Greasy Grooves and Open Strand Edges: Designing a Binder for a Pcc1-like Subunit

The target is the KEOPS complex Pcc1-like subunit from Methanobacteriales, and its site poses two chemical problems at once. One part is a strand whose backbone can pair with a partner strand. Beside it lies a helix that mixes oily side chains with positively charged ones. A binder has to satisfy the backbone, cover the oily surface and place its charges sensibly. All structures here were computed, and whether each change strengthened or weakened binding was likewise a prediction, never checked by experiment.

Target sequence: MIQNTPLKSVESEIEIVFDSNLQAQVVFTSVNPEIISSPSQRSSMEMLVKGKSIFLKIKSKDSASFRASLNSSIKWIMLSLDVLDLQKEDY

Starting binder, 88 residues: QKFKYSMTIVLRLDYESGKIITIRIKLDKNGTITVKVEVEFEEDEEEEEEIEEEFTFKAHFDLEKLSFFLDLFLDNGDIDIIELFKSL

In silico complex, binder last:
């Protein structure tokens, strides 16, 4: 019998490195309020800004909670990056 | 195709058996993706049973697709994680 073991926890740390401190601070300021206002009993999130980097830490008790937290975080980060993206090659 | 940022993702999956899977994903500004998968068991911090796989490819990285694939892996437990990342 092949042993399938339940997942105990998922932890993740995501670092995004931008071109400047200002870019990192803008993204942090835009996203962090959503991170800290997103209550969850099965998942926690924390965001930090340091230098040109944003760090996102996610701790979850199961895969569904992790997916929900990751998807929410990515959605907000992607939106903030779209606002910062003024260097598109089209007019 | 240059990206305005680089990204590093570290995932640690702890199983009740004591198995630990660590996945490290790096995306550089040139679009190069490097994935390293490490499997170990918690009661021994030595390298006896560590299995380490690393591969590099150049592709557009999709965080929403990654989240979806990780959910399939986490829920089913039998998906070959190396094959999963190769499908990205």
């Amino acid at each position: 019998m092949i042993q399938n073991t339940p997942l105990k926890s998922v932890e993740s740390e995501i670092e995004i490195v931008f071109d400047s401190n200002l870019q990192a601070q803008v993204v942090f300021t835009s996203v962090n309020p959503e991170i800290i206002s997103s209550p969850s009993q099965r998942s926690s999130m924390e965001m930090l800004v340091k230098g040109k980097s944003i760090f996102l830490k996610i701790k979850s008790k199961d895969s569904a909670s992790f997916r929900a937290s990751l998807n929410s975080s990515i959605k907000w980060i992607m939106l903030s990056l779209d606002v910062l993206d003024l260097q598109k090659e089209d007019y | 195709q240059k990206f305005k940022y680089s990204m590093t993702i570290v995932l640690r999956l702890d199983y009740e058996s004591g198995k630990i899977i660590t996945i490290r994903i790096k995306l550089d500004k040139n679009g190069t993706i490097t994935v390293k998968v490490e499997v170990e068991f918690e009661e021994d911090e030595e390298e006896e049973e560590e299995i380490e796989e690393e591969f590099t490819f150049k592709a557009h990285f999709d965080l929403e697709k990654l989240s979806f694939f990780l959910d399939l892996f986490l829920d089913n437990g039998d998906i070959d994680i190396i094959e999963l990342f190769k499908s990205l």

In the starting model, binder strand 1 paired with the target strand through backbone hydrogen bonds from Ser6 to Glu16. Binder Met7 and Ile9 packed on target Ile14, and binder Leu11 on target Phe66. On the binder's helix 1, Leu63 met target Ile74, Leu74 covered target Val10, Ser63 and Phe66, and Asp71 formed a salt bridge with target Arg67. This was the first running best.

1. The first candidate carried two swaps, L11P in strand 1 and E16Q in the loop after it. It was expected to bind about as well as the running best, which stayed in place. Pro11 still packed on target Phe66, as Leu11 had. Gln16 kept the backbone hydrogen bond with target Pro6 and the packing on Pro6 and Lys8. The negative charge at 16 was probably not essential, since its neutral replacement kept the same contacts.

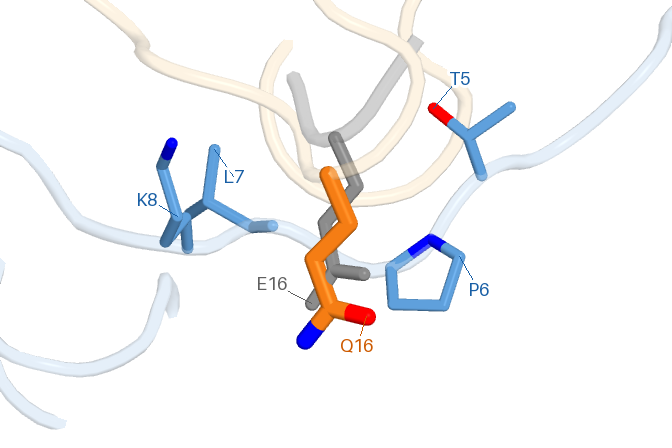
Close-up of E16Q near target Thr5, Pro6, Leu7 and Lys8, with the old side chain gray, the new one orange and the target's residues blue. These views use one predicted model apiece and draw its polar contacts as dashes; the text follows the consensus of the predictions, so the two can differ.

2. Next came L11A with E16Q. Again, no real change in affinity was expected, and the running best was kept. Gln16 held its contacts as before, but the small Ala11 lost the packing on target Phe66 and only grazed target Glu11 and Ser12. The contacts don't show what made up for that loss.

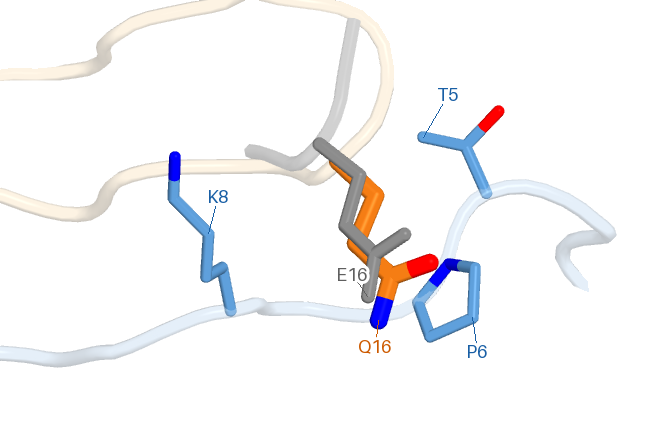
Close-up of E16Q with target Thr5, Pro6 and Lys8.

3. This candidate paired R12Q in strand 1 with D75N on helix 1. It was predicted to be neither a stronger nor a weaker binder, so the running best stood. Gln12 kept the backbone hydrogen bond with target Glu11, and Asn75 kept the one to target Ser63. Position 12 seems to contribute mainly through its backbone, which a side-chain swap leaves in place.

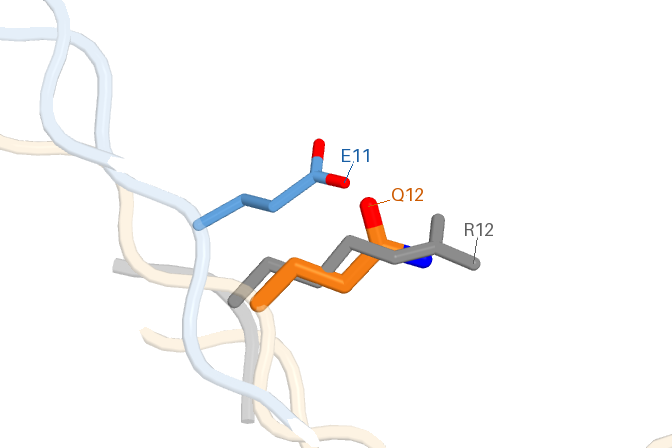
Close-up of R12Q beside target Glu11.

4. Four swaps came together: I9R and L11N in strand 1, S17L in the following loop and S67L on helix 1. The candidate was expected to be a far weaker binder and was set aside. The binder settled in a different pose. Arg9 and Asn11 had no lasting target contact, where Ile9 had packed on target Ile14 and Leu11 on target Phe66. Leu67 packed on target Leu70 and Asn71, giving up Ser67's hydrogen bond to Asn71. Putting charged and polar groups where oily ones had been may have loosened the strand, though the four effects can't be separated.

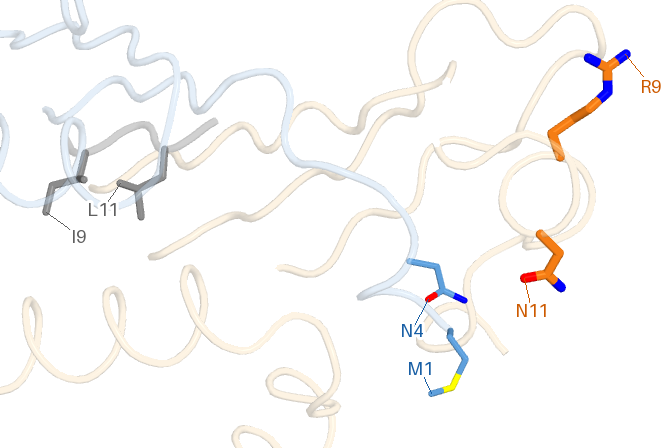
Close-up of L11N and I9R near target Met1 and Asn4, with the old binder laid onto the new pose.

5. E16H in the loop was joined by L70M on helix 1. Affinity was expected to stay about level, and the running best went on unchanged. His16 preserved both the backbone hydrogen bond with target Pro6 and the packing on Pro6 and Lys8. Residue 70 had no steady target contact before or after, which probably explains why its swap mattered little.

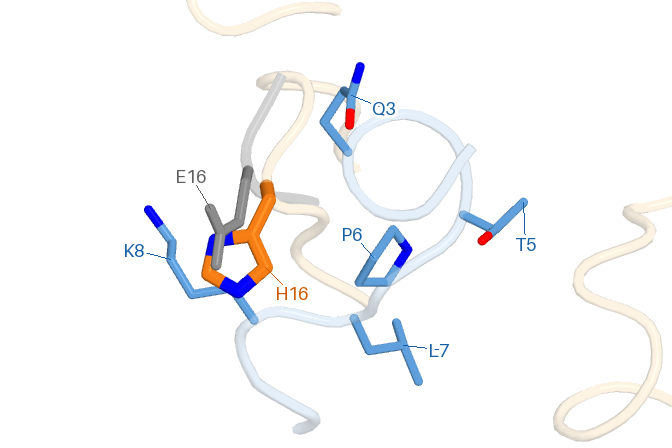
Close-up of E16H with target Gln3, Thr5, Pro6, Leu7 and Lys8.

6. The swaps here were S6D, R12M and Y15F along the binding strand and its leading loop, plus D75S on the helix. Together they were expected to make no clear difference, so nothing was carried forward. Phe15 packed on target Thr5 and Leu7 just as Tyr15 had, which suggests that the ring matters more there than the hydroxyl. Asp6 and Met12 kept their backbone bonds, while Ser75 lost the hydrogen bond to target Ser63. Nearby, binder Lys4 lost its salt bridge with target Asp85, and binder Tyr5 gained a hydrogen bond to target Gln23.

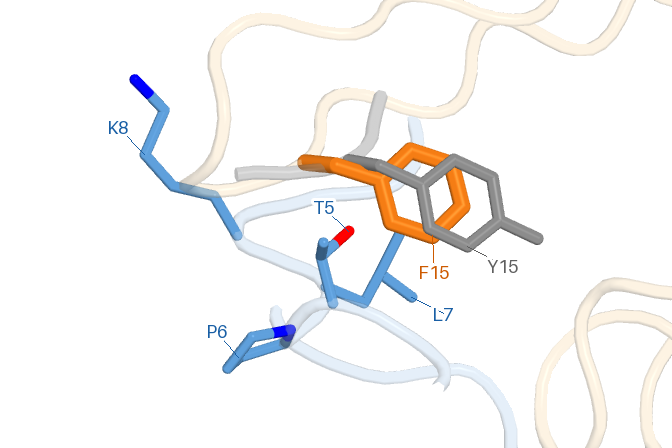
Close-up of Y15F with target Thr5, Pro6, Leu7 and Lys8.

7. T8D in strand 1 was combined with E16D in the loop. The prediction was a draw, and the running best remained. Asp8 kept the backbone hydrogen bond with target Glu15 but brought a like charge close to it. The shorter Asp16 kept Pro6 but no longer packed on Lys8. Neither change looks favorable, and the contacts don't explain why no cost was predicted.

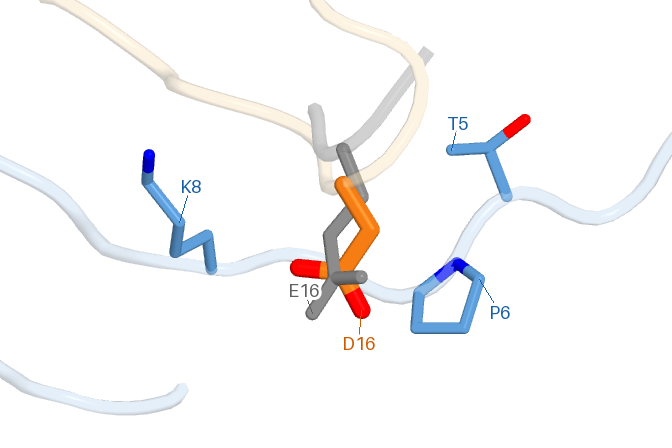
Close-up of E16D with target Thr5, Pro6 and Lys8.

8. This candidate held R12E and D14T in strand 1, D71A on helix 1 and D78S in a loop. It was expected to match the running best, not to replace it. Glu12 sat near target Glu11, a like charge, yet kept its backbone bond. Thr14 kept its backbone bonds with target Lys8 and Ser9 but lost the side-chain hydrogen bond to Ser9. Ala71 still packed on target Arg67 without the salt bridge, and residue 78 had only slight contact either way. The intact backbone pairing may have kept the strand in place.

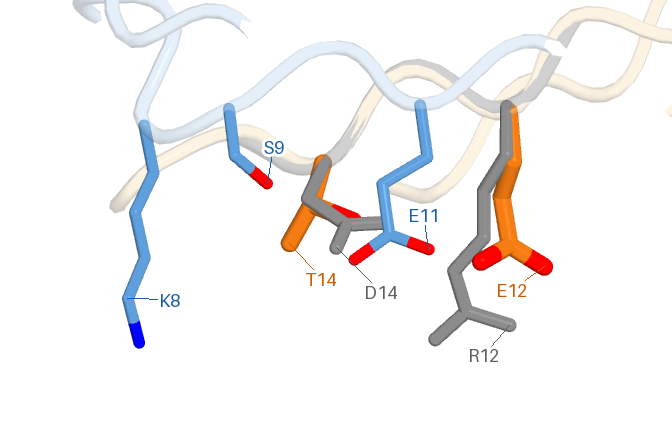
Close-up of D14T and R12E with target Lys8, Ser9 and Glu11.

9. S6P before strand 1, L11I within it, and D71A and L74I on helix 1 were tried together. They were expected to enhance affinity, and all four became part of the running best. Pro6 kept the backbone hydrogen bond with target Val17 and added packing on it. Ile11 stayed on target Phe66, while Ile74 kept Ser63 and Phe66 but exchanged Val10 for Leu7. Ala71 gave up the salt bridge with Arg67 and kept the packing. Branched side chains suit strands, which may have helped at 11, but no single swap can claim the gain.

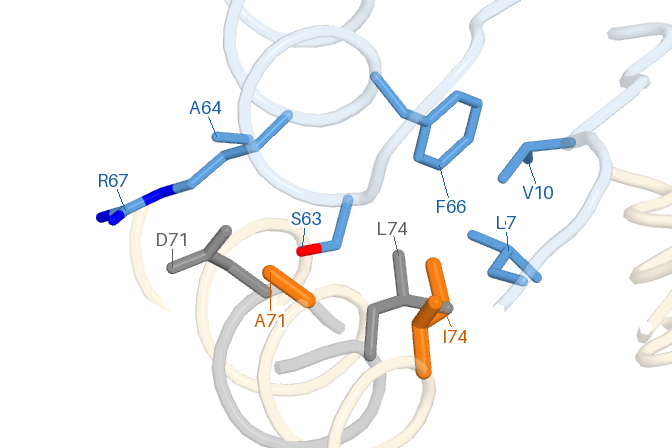
Close-up of L74I and D71A with target Leu7, Val10, Ser63, Ala64, Phe66 and Arg67.

10. On that new background came I11R and Y15I in strand 1, with S67L and L70A on helix 1. Affinity was expected to fall sharply, and the running best held. Arg11 still touched target Phe66, along with Val10 and Ser12, and Ile15 still packed on target Thr5 and Leu7. Leu67 lost the hydrogen bond to target Asn71. A charged group set against the oily Phe66 is a plausible cost, but the other swaps may share the blame.

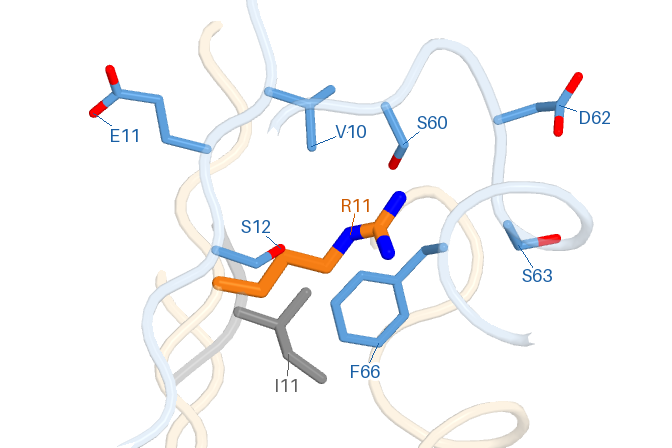
Close-up of I11R with target Val10, Glu11, Ser12, Ser60, Asp62, Ser63 and Phe66.

11. Y5N in the leading loop and L13I in strand 1 made up the next candidate. It was expected to be a stronger binder, and both swaps joined the running best. Tyr5 had packed on target Phe18, Gln23 and Leu81; Asn5 replaced this with a side-chain hydrogen bond to the backbone of target Val17. Ile13 touched its neighbors only lightly, where Leu13 had packed on target Val10. A small polar group that meets the strand's backbone may suit position 5, although the two swaps were not tested apart.

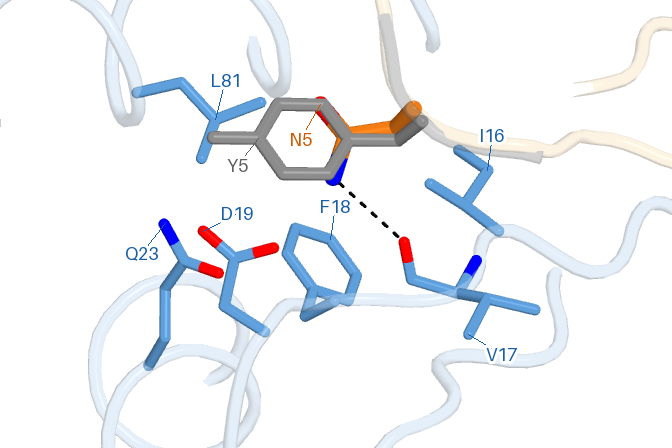
Close-up of Y5N with target Ile16, Val17, Phe18, Asp19, Gln23 and Leu81.

12. R12K in strand 1 was tried with D78S in a loop. Little or no effect was expected, and the running best stayed as it was. Lys12 kept the backbone bond with target Glu11, and residue 78 had no steady contact in either version. As an exchange of one positive side chain for another, R12K was chemically mild.

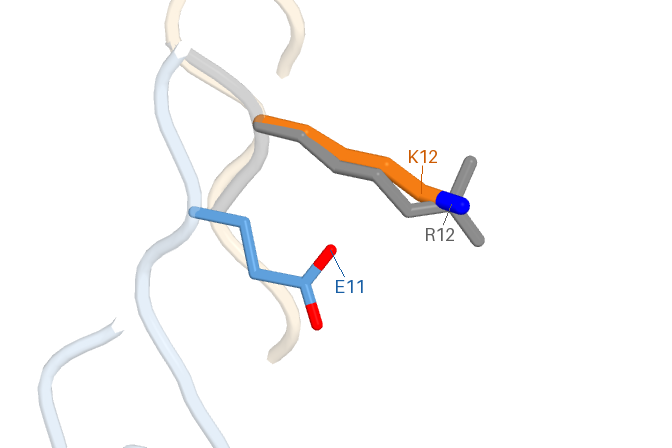
Close-up of R12K beside target Glu11.

13. F3Y in the leading loop was combined with I9W, D14S and Y15N in strand 1. The candidate was expected to bind far more weakly and was dropped. Its pose shifted. Trp9 spread over target Ile14, Ile16, Ile74 and Ile77, but Asn15 lost the contact with Thr5 and Leu7, and Asn5 lost its bond to Val17. The large Trp9 may have forced the strand to move, though the set doesn't isolate it.

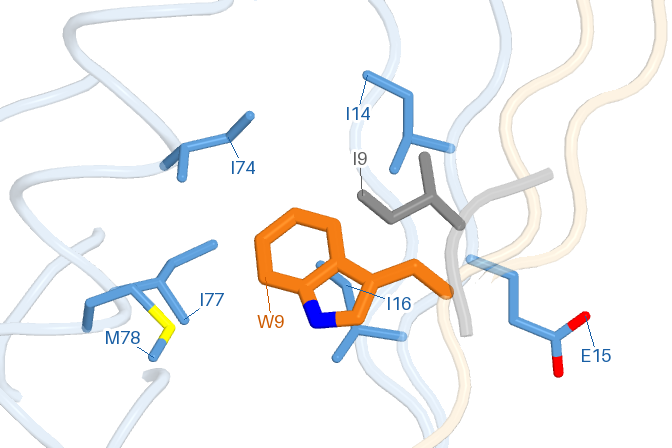
Close-up of I9W with target Ile14, Glu15, Ile16, Ile74, Ile77 and Met78, with the old binder laid onto the new pose.

14. The swaps were I11V and E16Q near the strand, with E64D and F68M on helix 1. Predicted affinity was about equal, so the running best was retained. Val11 kept target Phe66, Gln16 kept Pro6 and Lys8, and Met68 kept Arg67. The shorter Asp64 lost the salt bridge with target Lys75. Most of the packing survived, which may be why the balance held.

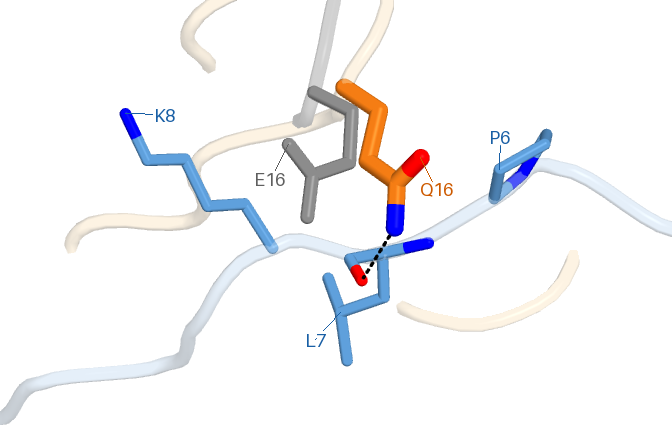
Close-up of E16Q with target Pro6, Leu7 and Lys8.

15. Two helix 1 swaps followed, E64M and F68H. They were expected to reduce affinity, and the running best was unchanged. Met64 packed on target Asn71 and Lys75 but could not form the salt bridge, while His68 still packed on Arg67. Losing that salt bridge is not a sufficient explanation, because E64D had lost it too without a predicted penalty. The contacts leave the cause open.

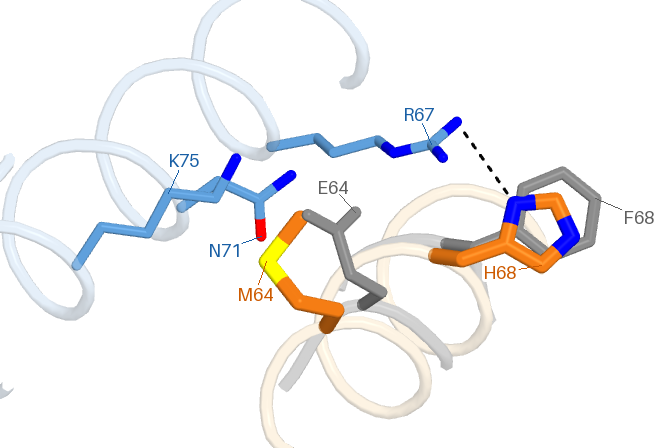
Close-up of E64M and F68H with target Arg67, Asn71 and Lys75.

16. S17N in the loop came with L63F and L70Y on helix 1 and G77D beyond it. The result was expected to be a weaker binder, and none of the four was kept. Phe63 reached target Met78 but lost Asn71 and Lys75. Tyr70 gained packing and a hydrogen bond to target Ser63, while binder Ile74 lost Leu7 and Phe68 lost Arg67. Two bulkier rings may have disturbed the helix's fit.

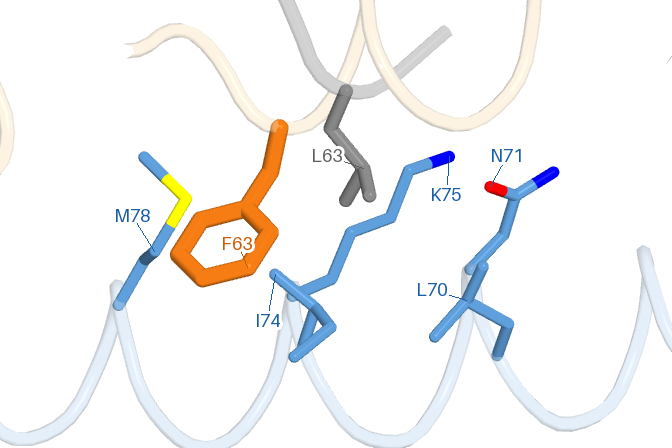
Close-up of L63F with target Leu70, Asn71, Ile74, Lys75 and Met78.

17. E16K in the loop was tried with L63K, S67W and F68W on helix 1. This candidate was expected to hurt binding, leaving the running best in place. Lys16 packed on Pro6, Leu7 and Lys8 of the target, and Lys63 kept only Met78. Trp67 lost the hydrogen bond to Asn71, and Trp68 barely met Arg67. New positive charges near a target surface that already holds Lys8 and Lys75 are a likely, but unproven, part of the cost.

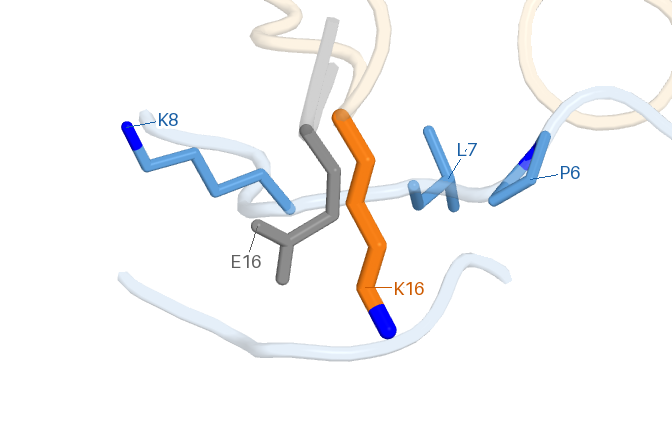
Close-up of E16K with target Pro6, Leu7 and Lys8.

18. F3Y and T8Y, in the leading loop and strand 1, were joined by L70M and A71T on helix 1. Affinity was expected to drop, and the running best stood. Tyr8 kept the backbone bond with target Glu15 and added packing on Glu15 and Val17. Tyr3, however, lost target Met78 and Leu81, and binder Met7 lost Ile14. The added bulk at 8 may have cost more in neighboring contacts than it gained.

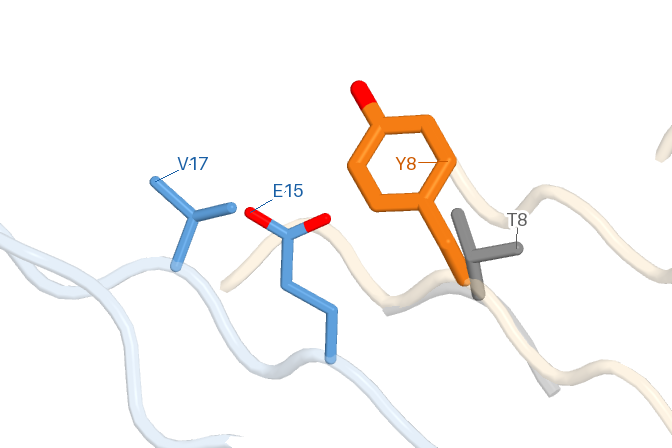
Close-up of T8Y with target Glu15 and Val17.

19. Q1L, T8G, E16L and L63Q were made together, spanning the leading loop, strand 1, the next loop and helix 1. The candidate was expected to be a weaker binder, so the running best was not replaced. Leu1 gained target Met78, and Leu16 and Gly8 kept their earlier contacts. Gln63 held Ile74 but lost Asn71 and Lys75. A polar side chain in place of leucine probably suited oily Ile74 less well.

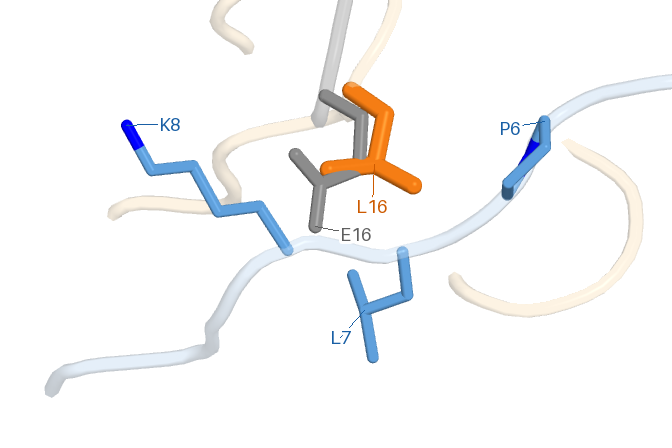
Close-up of E16L with target Pro6, Leu7 and Lys8.

The overall best was therefore the candidate from paragraph 11, with S6P, L11I, D71A, L74I, Y5N and L13I. It was expected to be a far stronger binder than the start.

Final binder: QKFKNPMTIVIRIDYESGKIITIRIKLDKNGTITVKVEVEFEEDEEEEEEIEEEFTFKAHFDLEKLSFFLALFIDNGDIDIIELFKSL

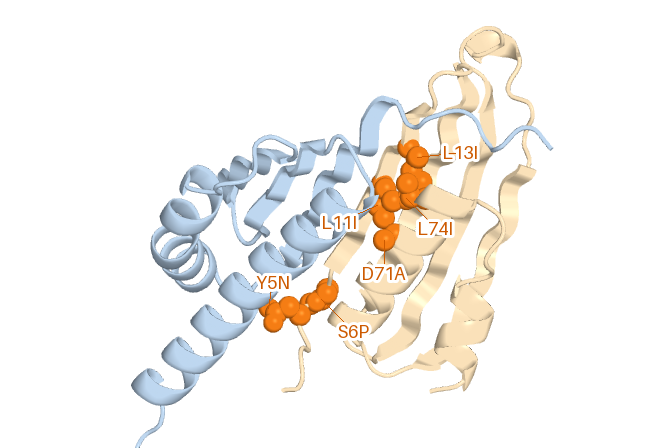
The whole final complex, target pale blue and binder pale orange, with the side chains that differ from the start as orange spheres.

What does this target want from a binder? The predictions favor a strand that keeps its backbone paired with target residues Pro6 to Val17. Along it, they favor oily side chains at binder 7 and 9, facing target Ile14, and a branched one at 11, over Phe66. Proline, alanine and valine at 11 were tolerated, while asparagine and arginine appeared only in much weaker sets. Both arginine and tryptophan at 9 came with a changed pose. An aromatic ring suits 15, over Thr5 and Leu7. Position 12 accepted every side chain tried.

In the loops, proline at 6 and asparagine at 5 belonged to improved sets and both engage target Val17. Position 16 tolerated glutamine, histidine and aspartate; lysine and leucine appeared only in weaker sets.

On the helix, the predictions favor leucine at 63, since phenylalanine, lysine and glutamine all came in weaker candidates, and isoleucine at 74, over Leu7, Val10 and Phe66. Small residues fit at 67, by Asn71, and at 71, by Arg67. The things to avoid are charge against the oily patches, extra positive charge near Lys8 and Lys75, and bulk that shifts the strand. Because most swaps were tested in groups, these are leanings rather than rules.